Single-domain antibody design against a DUF4357 domain-containing protein

The target is a DUF4357 domain-containing protein from Micrococcaceae: MNESSPAKGTTYYFRHRSCEMEGRLVGEQMLVAARSSARAAARPGAPETILSRRDRLISDGVAEVLGDRFVLKQDHIFTGPGLAVDLMNGGHVREPLKLWRDADGTSLHDIRTNE

The starting binder is a nanobody, numbered sequentially like the target rather than by an antibody scheme: QVQLVESGGGLVQPGGSLRLSCAASGSISSINAMGWYRQAPGKQRELVAHITRLGFTNYADSVKGRFTISRDNAKNTVYLQMNSLKPEDTAVYYCNEAEVDWDGDFNYVVIGYRSWGQGTQVTVSS

The two are predicted to dock like this:
């Protein structure tokens, strides 16, 4: 078993407008923590694919709408940190990897551009 | 609508401690921030501390290092542990529910106050 198992990675935070998320990289995927949330209304002009995938998360019991918030009920693995932003924010965010930051303020963009 | 009830206030000597509680009812899981504010006689209400859904905290400079805000999601309760109390801390303390908007970093602004408690008196007097 690898000592650097996916469960021990650096924690990143995404805090933009109404969106507050906590997550960790699992390979190229993004594990986003339960209780992460954003405003329930998707952003104006959100693509239909985002709307339908948010609906799927609700119908699968992974997320729910509580008041005016879209809330993860459980930890959930997204294909990547960008998709996690699109779905949780309810619309596209420009350069989302610059906004996924660790506790020291270092972004995913900074880490990837320094390799 | 969330209802908020503060408790734990009282009279204490300088240097003493108190722990305030704010019990919430209703759909607390819809709240993105909870805060403590205080108002002394003849002064405007001022922020003491905030805590967000995921536990990010912010404190007024005047209380940093002395006060700690915390959240017990299972009990729908927010606490304010107040240590090293000073006469200047004398005020009515209010718990509130607030909506915040992040600036893309570690800062945010309050864009709405949704619910306020009735307040609990804290008096620090020798």
């Amino acid at each position: 078993m690898n000592e650097s198992s996916p469960a021990k990675g650096t924690t990143y935070y995404f805090r933009h407008r109404s969106c507050e998320m906590e997550g960790r990289l699992v390979g190229e995927q993004m594990l986003v923590a339960a209780r992460s949330s954003a405003r329930a209304a998707a952003r104006p002009g959100a693509p239909e694919t985002i709307l339908s995938r948010r609906d799927r998360l609700i119908s699968d019991g992974v997320a729910e709408v509580l008041g005016d918030r879209f809330v993860l009920k459980q930890d959930h693995i997204f294909t990547g940190p960008g998709l996690a932003v699109d779905l949780m924010n309810g619309g596209h965010v420009r350069e989302p990897l610059k906004l996924w930051r660790d506790a020291d303020g270092t972004s995913l963009h900074d880490i990837r551009t320094n390799e | 609508q969330v209802q908020l009830v503060e408790s734990g206030g009282g009279l204490v000597q300088p240097g003493g401690s108190l722990r305030l509680s704010c019990a919430a009812s209703g759909s607390i899981s819809s709240i993105n921030a909870m805060g403590w504010y205080r108002q002394a006689p003849g002064k405007q209400r001022e922020l003491v501390a905030h805590i967000t859904r995921l536990g990010f905290t912010n404190y007024a400079d005047s209380v940093k290092g002395r006060f700690t805000i915390s959240r017990d999601n299972a009990k729908n309760t927010v606490y304010l542990q107040m240590n090293s109390l000073k006469p200047e801390d004398t005020a009515v303390y209010y718990c509130n529910e607030a909506e915040v908007d992040w600036d893309g970093d570690f800062n945010y602004v309050v864009i709405g106050y949704r619910s306020w408690g009735q307040g609990t008196q804290v008096t620090v007097s020798s």

All structures and effects described here come from computational prediction, not measurement, and real binding may differ.

The first mutant combines D101Y and F106P in the binder's CDR3 loop, where D101 lies against target R17 and F106 against target G105. It is predicted to bind much more weakly than the starting design, which remains the reference. No reliable binding pose emerges. Losing an acid beside an arginine could be costly, as could constraining the loop with proline, but the effects cannot be separated.

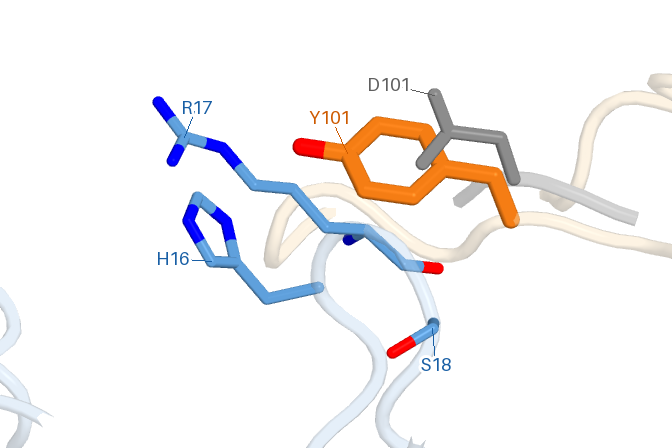
D101Y laid onto the earlier design's pose near target H16, R17 and S18, with the old side chain gray, the new one orange and target residues blue. Dashes in these pictures mark polar contacts in a single prediction; the discussion ignores those that don't recur across predictions.

F106R alone replaces the ring that rests on target G105. Predicted affinity is higher, and this mutant becomes the reference. R106 hydrogen-bonds to the backbone of target A103. Binder D101 also gains a salt bridge to target R39, while binder D105 gains a salt bridge and a backbone hydrogen bond to target R15. The benefit may come partly from the whole loop settling differently.

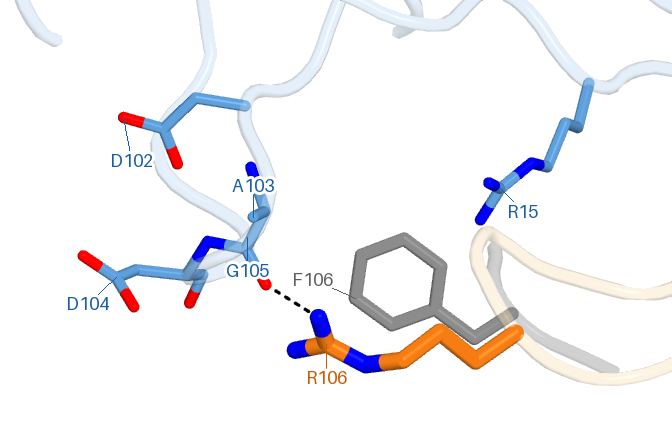
F106R with target R15 and the stretch from D102 to G105.

Next, D105R and R106L alter the aspartate that pairs with target R15 and touches target R101, along with the arginine bonded to target A103. The modelled interface deteriorates sharply, and neither replacement is kept. The binder has no dependable pose. Placing a positive charge beside two target arginines is a plausible cause, although the loss of R106 may contribute.

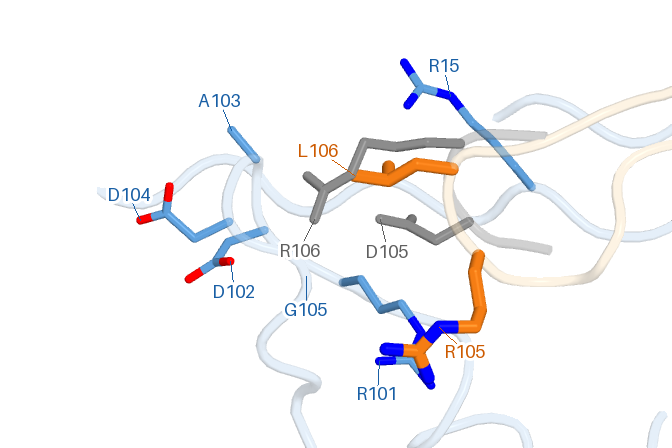
D105R and R106L with target R15 and R101 through G105.

In CDR2, L54F enlarges a leucine that contacts target E20, M21, R35 and S36 and makes a backbone hydrogen bond to E20. This is predicted to diminish binding greatly, so the reference stands. The model cannot place the binder with confidence. Perhaps the larger ring is hard to accommodate with the surrounding binder residues as they are.

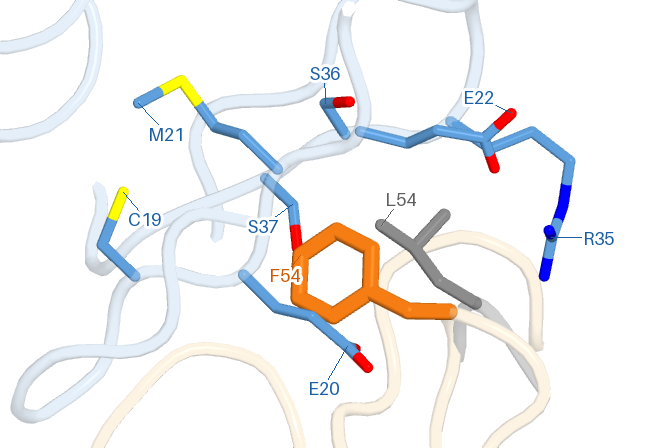
L54F laid onto the earlier design's pose, near target C19 through E22 and R35 through S37.

D105W replaces the binder aspartate that bonds to target R15 through both its charge and its backbone, and that touches target R101. The mutant is predicted to bind more tightly and becomes the reference. W105 keeps the backbone bond and spreads over target R101, D102, A103 and G105. Broad contact from the indole ring apparently outweighs the lost salt bridges, which include those from binder E99 and D101 to target R39.

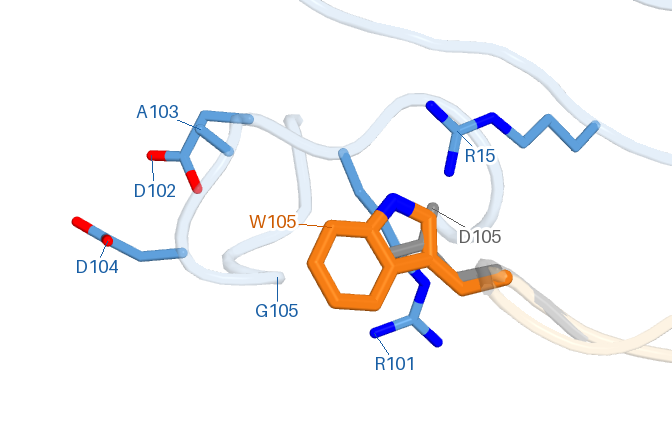
D105W with target R15 and R101 through G105.

S30V and D101E change a CDR1 serine touching target L66 and the CDR3 aspartate that now forms a salt bridge with target R17. Predicted affinity is essentially unchanged, and the reference is retained. V30 has no consistent contact, while E101 lies against R17 without the salt bridge. Neither lost interaction seems essential in this setting.

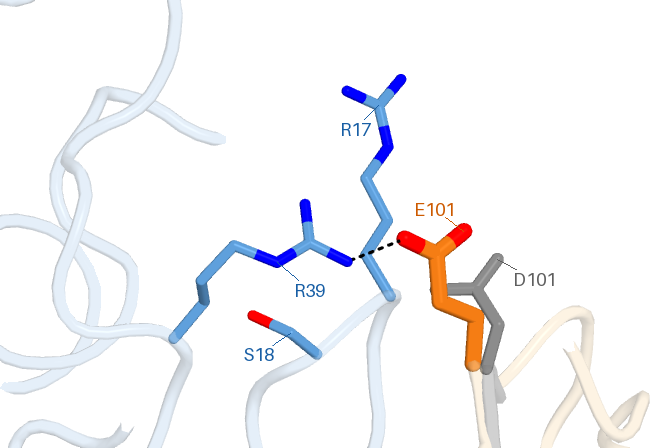
D101E with target R17, S18 and R39.

L54S shrinks the binder leucine that sits among target E20, M21, R35 and S36. Predicted affinity is far lower, and the leucine stays. No convincing pose is found. A small polar serine probably cannot supply the nonpolar surface that this site needs.

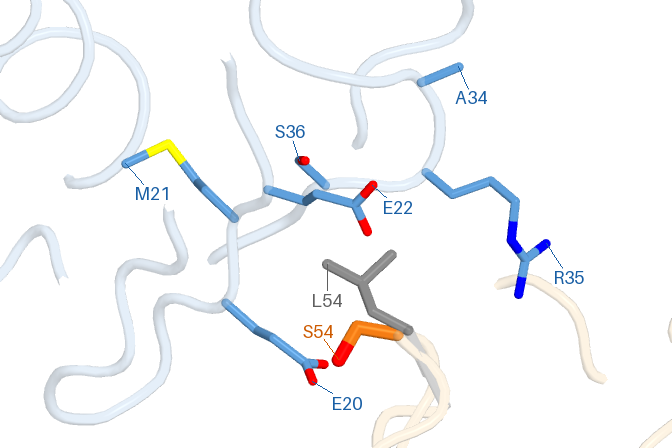
L54S laid onto the earlier design's pose, near target E20 through E22 and A34 through S36.

F56R replaces the CDR2 phenylalanine that leans on target R15. The mutant is predicted to bind much more weakly and is set aside. R56 brings its positive charge close to R15, and a restored salt bridge from binder E99 to target R39 does not compensate. An aromatic face can stack against arginine, so the likely problem is that repulsion has replaced a favorable contact.

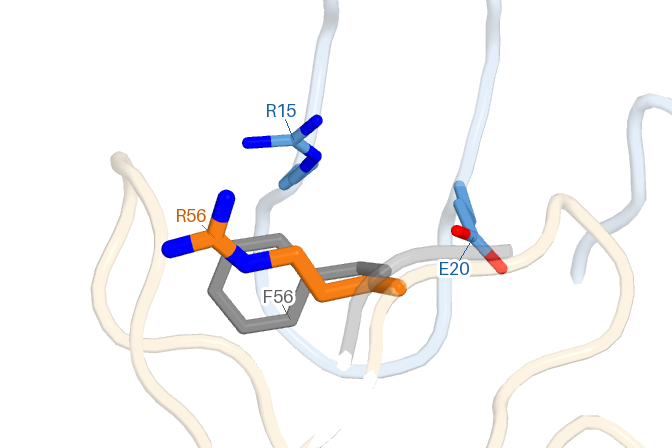
F56R with target R15 and E20.

T52S removes a methyl group from the CDR2 threonine that hydrogen-bonds to target E20. The modelled interface is about as good as before, and the reference keeps T52. Serine makes the same bond, suggesting that the hydroxyl does the useful work here.

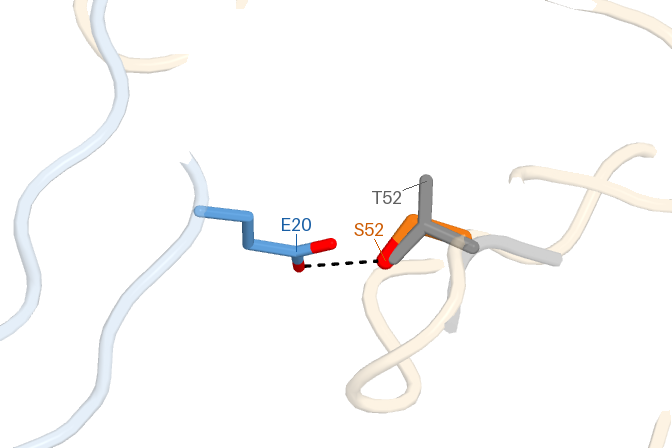
T52S with target E20.

R53I and L54F change neighboring CDR2 residues together. Binder R53 hydrogen-bonds to target R35 and touches V71, while L54 occupies the site between target E20 and S36. The pair is predicted to boost binding, and both replacements enter the reference. I53 lies against target E20 and R35. F54 preserves the leucine's contacts and also reaches target Y13, E22 and A33, while binder I28 and N76 gain hydrogen bonds to R35.

The contrast with L54F alone shows how much a replacement can depend on its surroundings. Isoleucine at 53 may help the ring fit, but D105W has also been added since that earlier mutant, so I53 need not be the whole explanation.

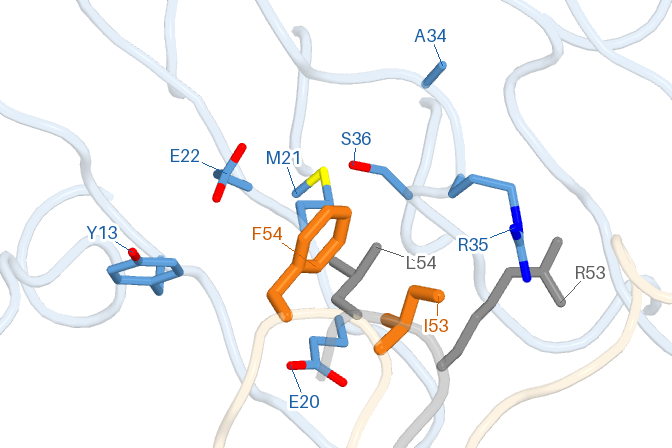
R53I and L54F with target Y13, E20 through E22 and A34 through S36.

F56L and R106N replace the binder ring on target R15 and an arginine that now only grazes target A103 and D104. Predicted affinity is lower, and both are discarded. L56 still contacts R15, and N106 merely brushes it. The backbone hydrogen bond of binder F54 shifts from target E20 to R15, and binder D101 loses its salt bridge to target R17. Leucine may be a poorer partner for arginine than a flat ring, though either replacement could cause these shifts.

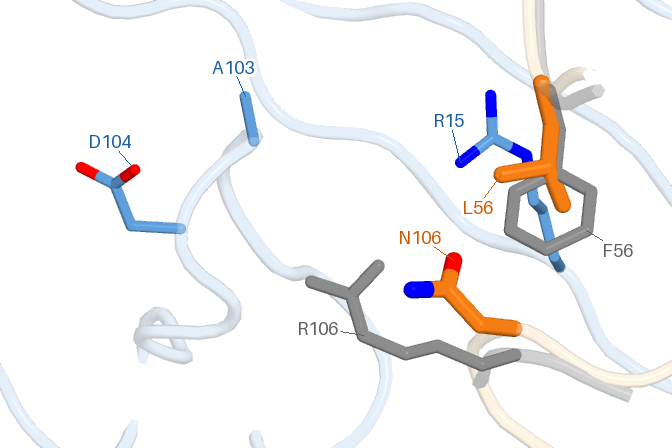
F56L and R106N with target R15, A103 and D104.

S29W in CDR1 is paired with N107S in CDR3. Binder S29 only skims target R35, E64, L66 and V71, and N107 has no persistent contact. The modelled interface improves, making this the new reference. W29 settles against target A34, R35, L66 and K73, whereas S107 stays out of steady contact. Tryptophan probably helps by covering nonpolar surface that serine leaves unused, but an indirect contribution from N107S cannot be excluded.

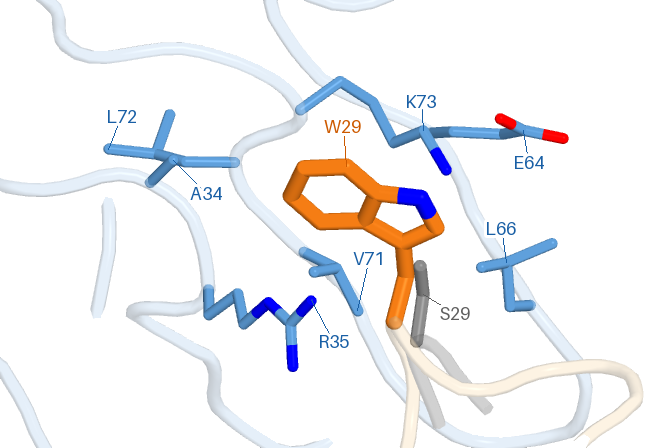
S29W with target A34, R35, E64, L66 and V71 through K73.

W105L and R114G reduce two CDR3 side chains. Binder W105 now covers target Y13, R15, R101 and G105, and R114 forms a salt bridge with target D68. The mutant is predicted to bind more weakly and is not carried forward. L105 retains the backbone bond to R15 but packs only against Y13 and R101, and G114 loses hold of the target. Binder W29, F54 and F56 also lose contacts. Reduced coverage and the missing salt bridge could both contribute.

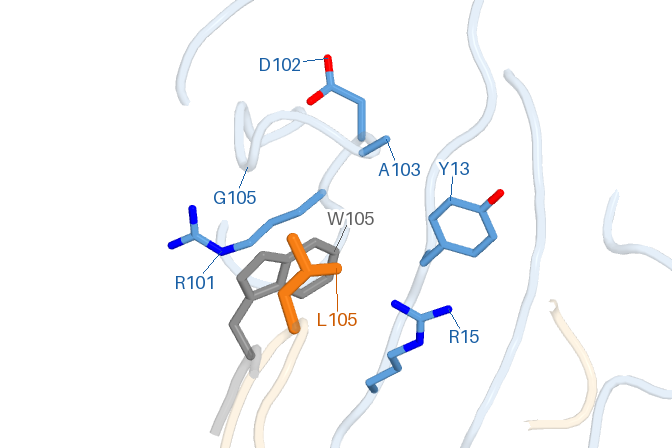
W105L with target Y13, R15, R101, D102, A103 and G105.

E99D shortens a CDR3 glutamate that forms salt bridges with target R39 and R69 while lying near the like-charged target D68. Predicted binding hardly changes, and E99 stays. D99 loses the bridges and remains near D68. They may be worth little, as is common for ion pairs exposed to water.

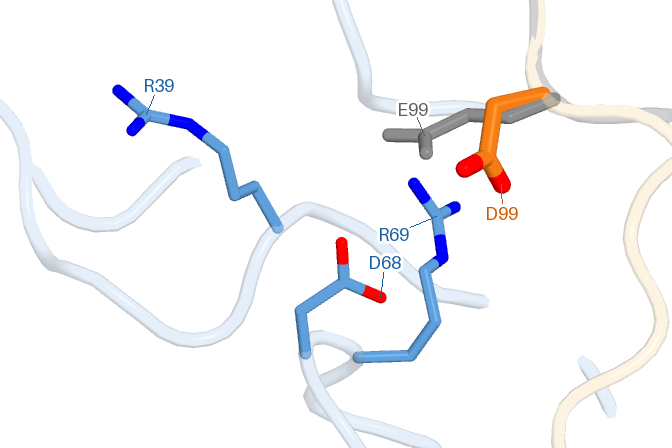
E99D with target R39, D68 and R69.

F54Y adds a hydroxyl to the binder ring seated among target Y13, E20, M21, E22, A33, R35 and S36. This is predicted to diminish binding substantially, so F54 is retained. Y54 makes new hydrogen bonds to target A34 and S36 but loses contact with A33. Binder W29 also loses target A34 and K73, and binder N76 loses its bond to target R35. The hydroxyl may be costly to bury or may displace nearby contacts, so extra hydrogen bonds do not guarantee a better predicted interface.

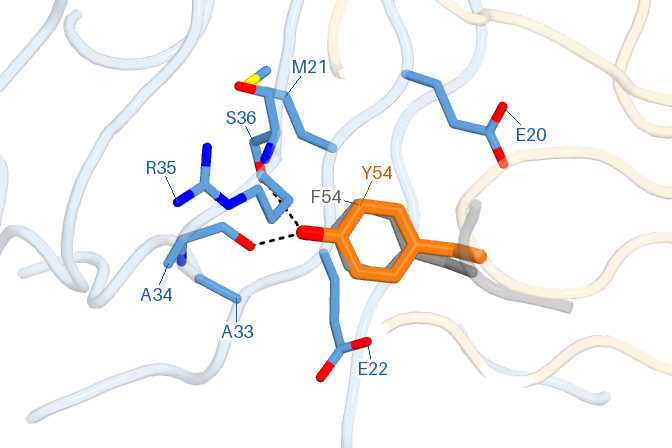
F54Y with target E20 through E22 and A33 through S36.

I53R restores the original arginine in place of the binder isoleucine lying against target E20 and R35. Predicted affinity is lower, and the reference is unchanged. R53 hydrogen-bonds to target E20, R35 and S37 but approaches the positive charge of target R69. Binder F54 loses target A33, and binder W29 loses target K73. Because only position 53 changes, this supports isoleucine in this setting, probably because it avoids repulsion and lets the nearby rings fit better.

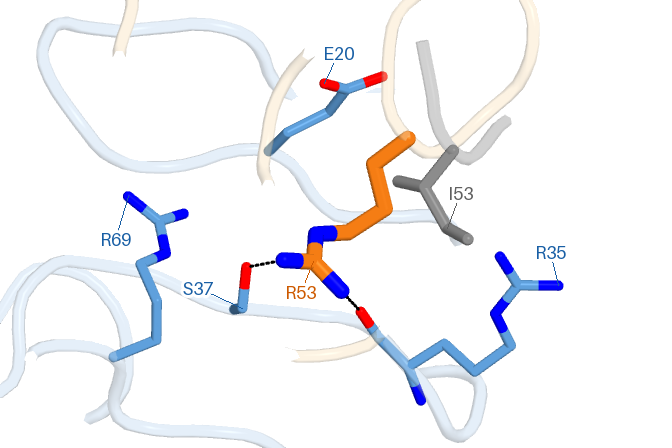
I53R with target E20, R35, S37 and R69.

The best design overall carries S29W, R53I, L54F, D105W, F106R and N107S. It has a confidently modelled interface and is predicted to bind much more tightly than the starting nanobody.

Its sequence is: QVQLVESGGGLVQPGGSLRLSCAASGSIWSINAMGWYRQAPGKQRELVAHITIFGFTNYADSVKGRFTISRDNAKNTVYLQMNSLKPEDTAVYYCNEAEVDWDGWRSYVVIGYRSWGQGTQVTVSS

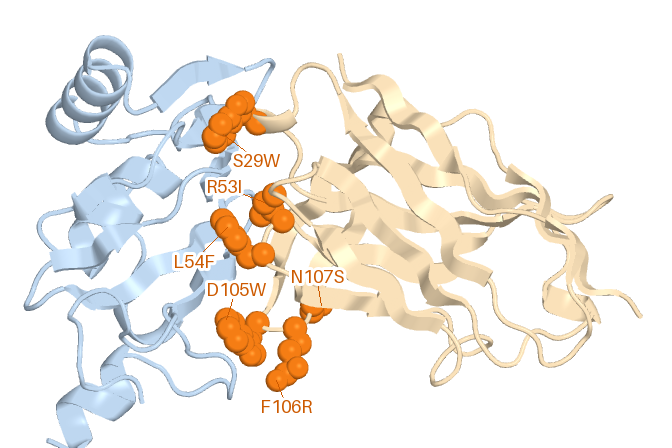
The final complex, with the target pale blue, the binder pale orange and side chains that differ from the start shown as orange spheres.

The predictions favor broad aromatic contact with this arginine-rich target. Binder position 54 is especially sensitive: phenylalanine suits the site around target E20, M21 and R35 when accompanied by I53 and W105, while serine and tyrosine fare badly where tried. Tryptophan is favored at binder 105, over target R15 and R101, and probably at binder 29, beside target L66 and K73. Binder F56 provides a ring against target R15. Binder W102 lies along target R15 through R17, although its importance is untested.

Among the polar binder positions, 52 accepts either threonine or serine as a hydroxyl partner for target E20, and arginine is preferred to phenylalanine at 106 despite its slight contact in the best design. The acids at binder 99 and 101 tolerate a change in length, while R114 pairs with target D68 and may be worth keeping. The predictions argue against positive charge near the target's arginines, at binder 53, 56 and probably 105, and against gaining hydrogen bonds at the expense of a close nonpolar fit.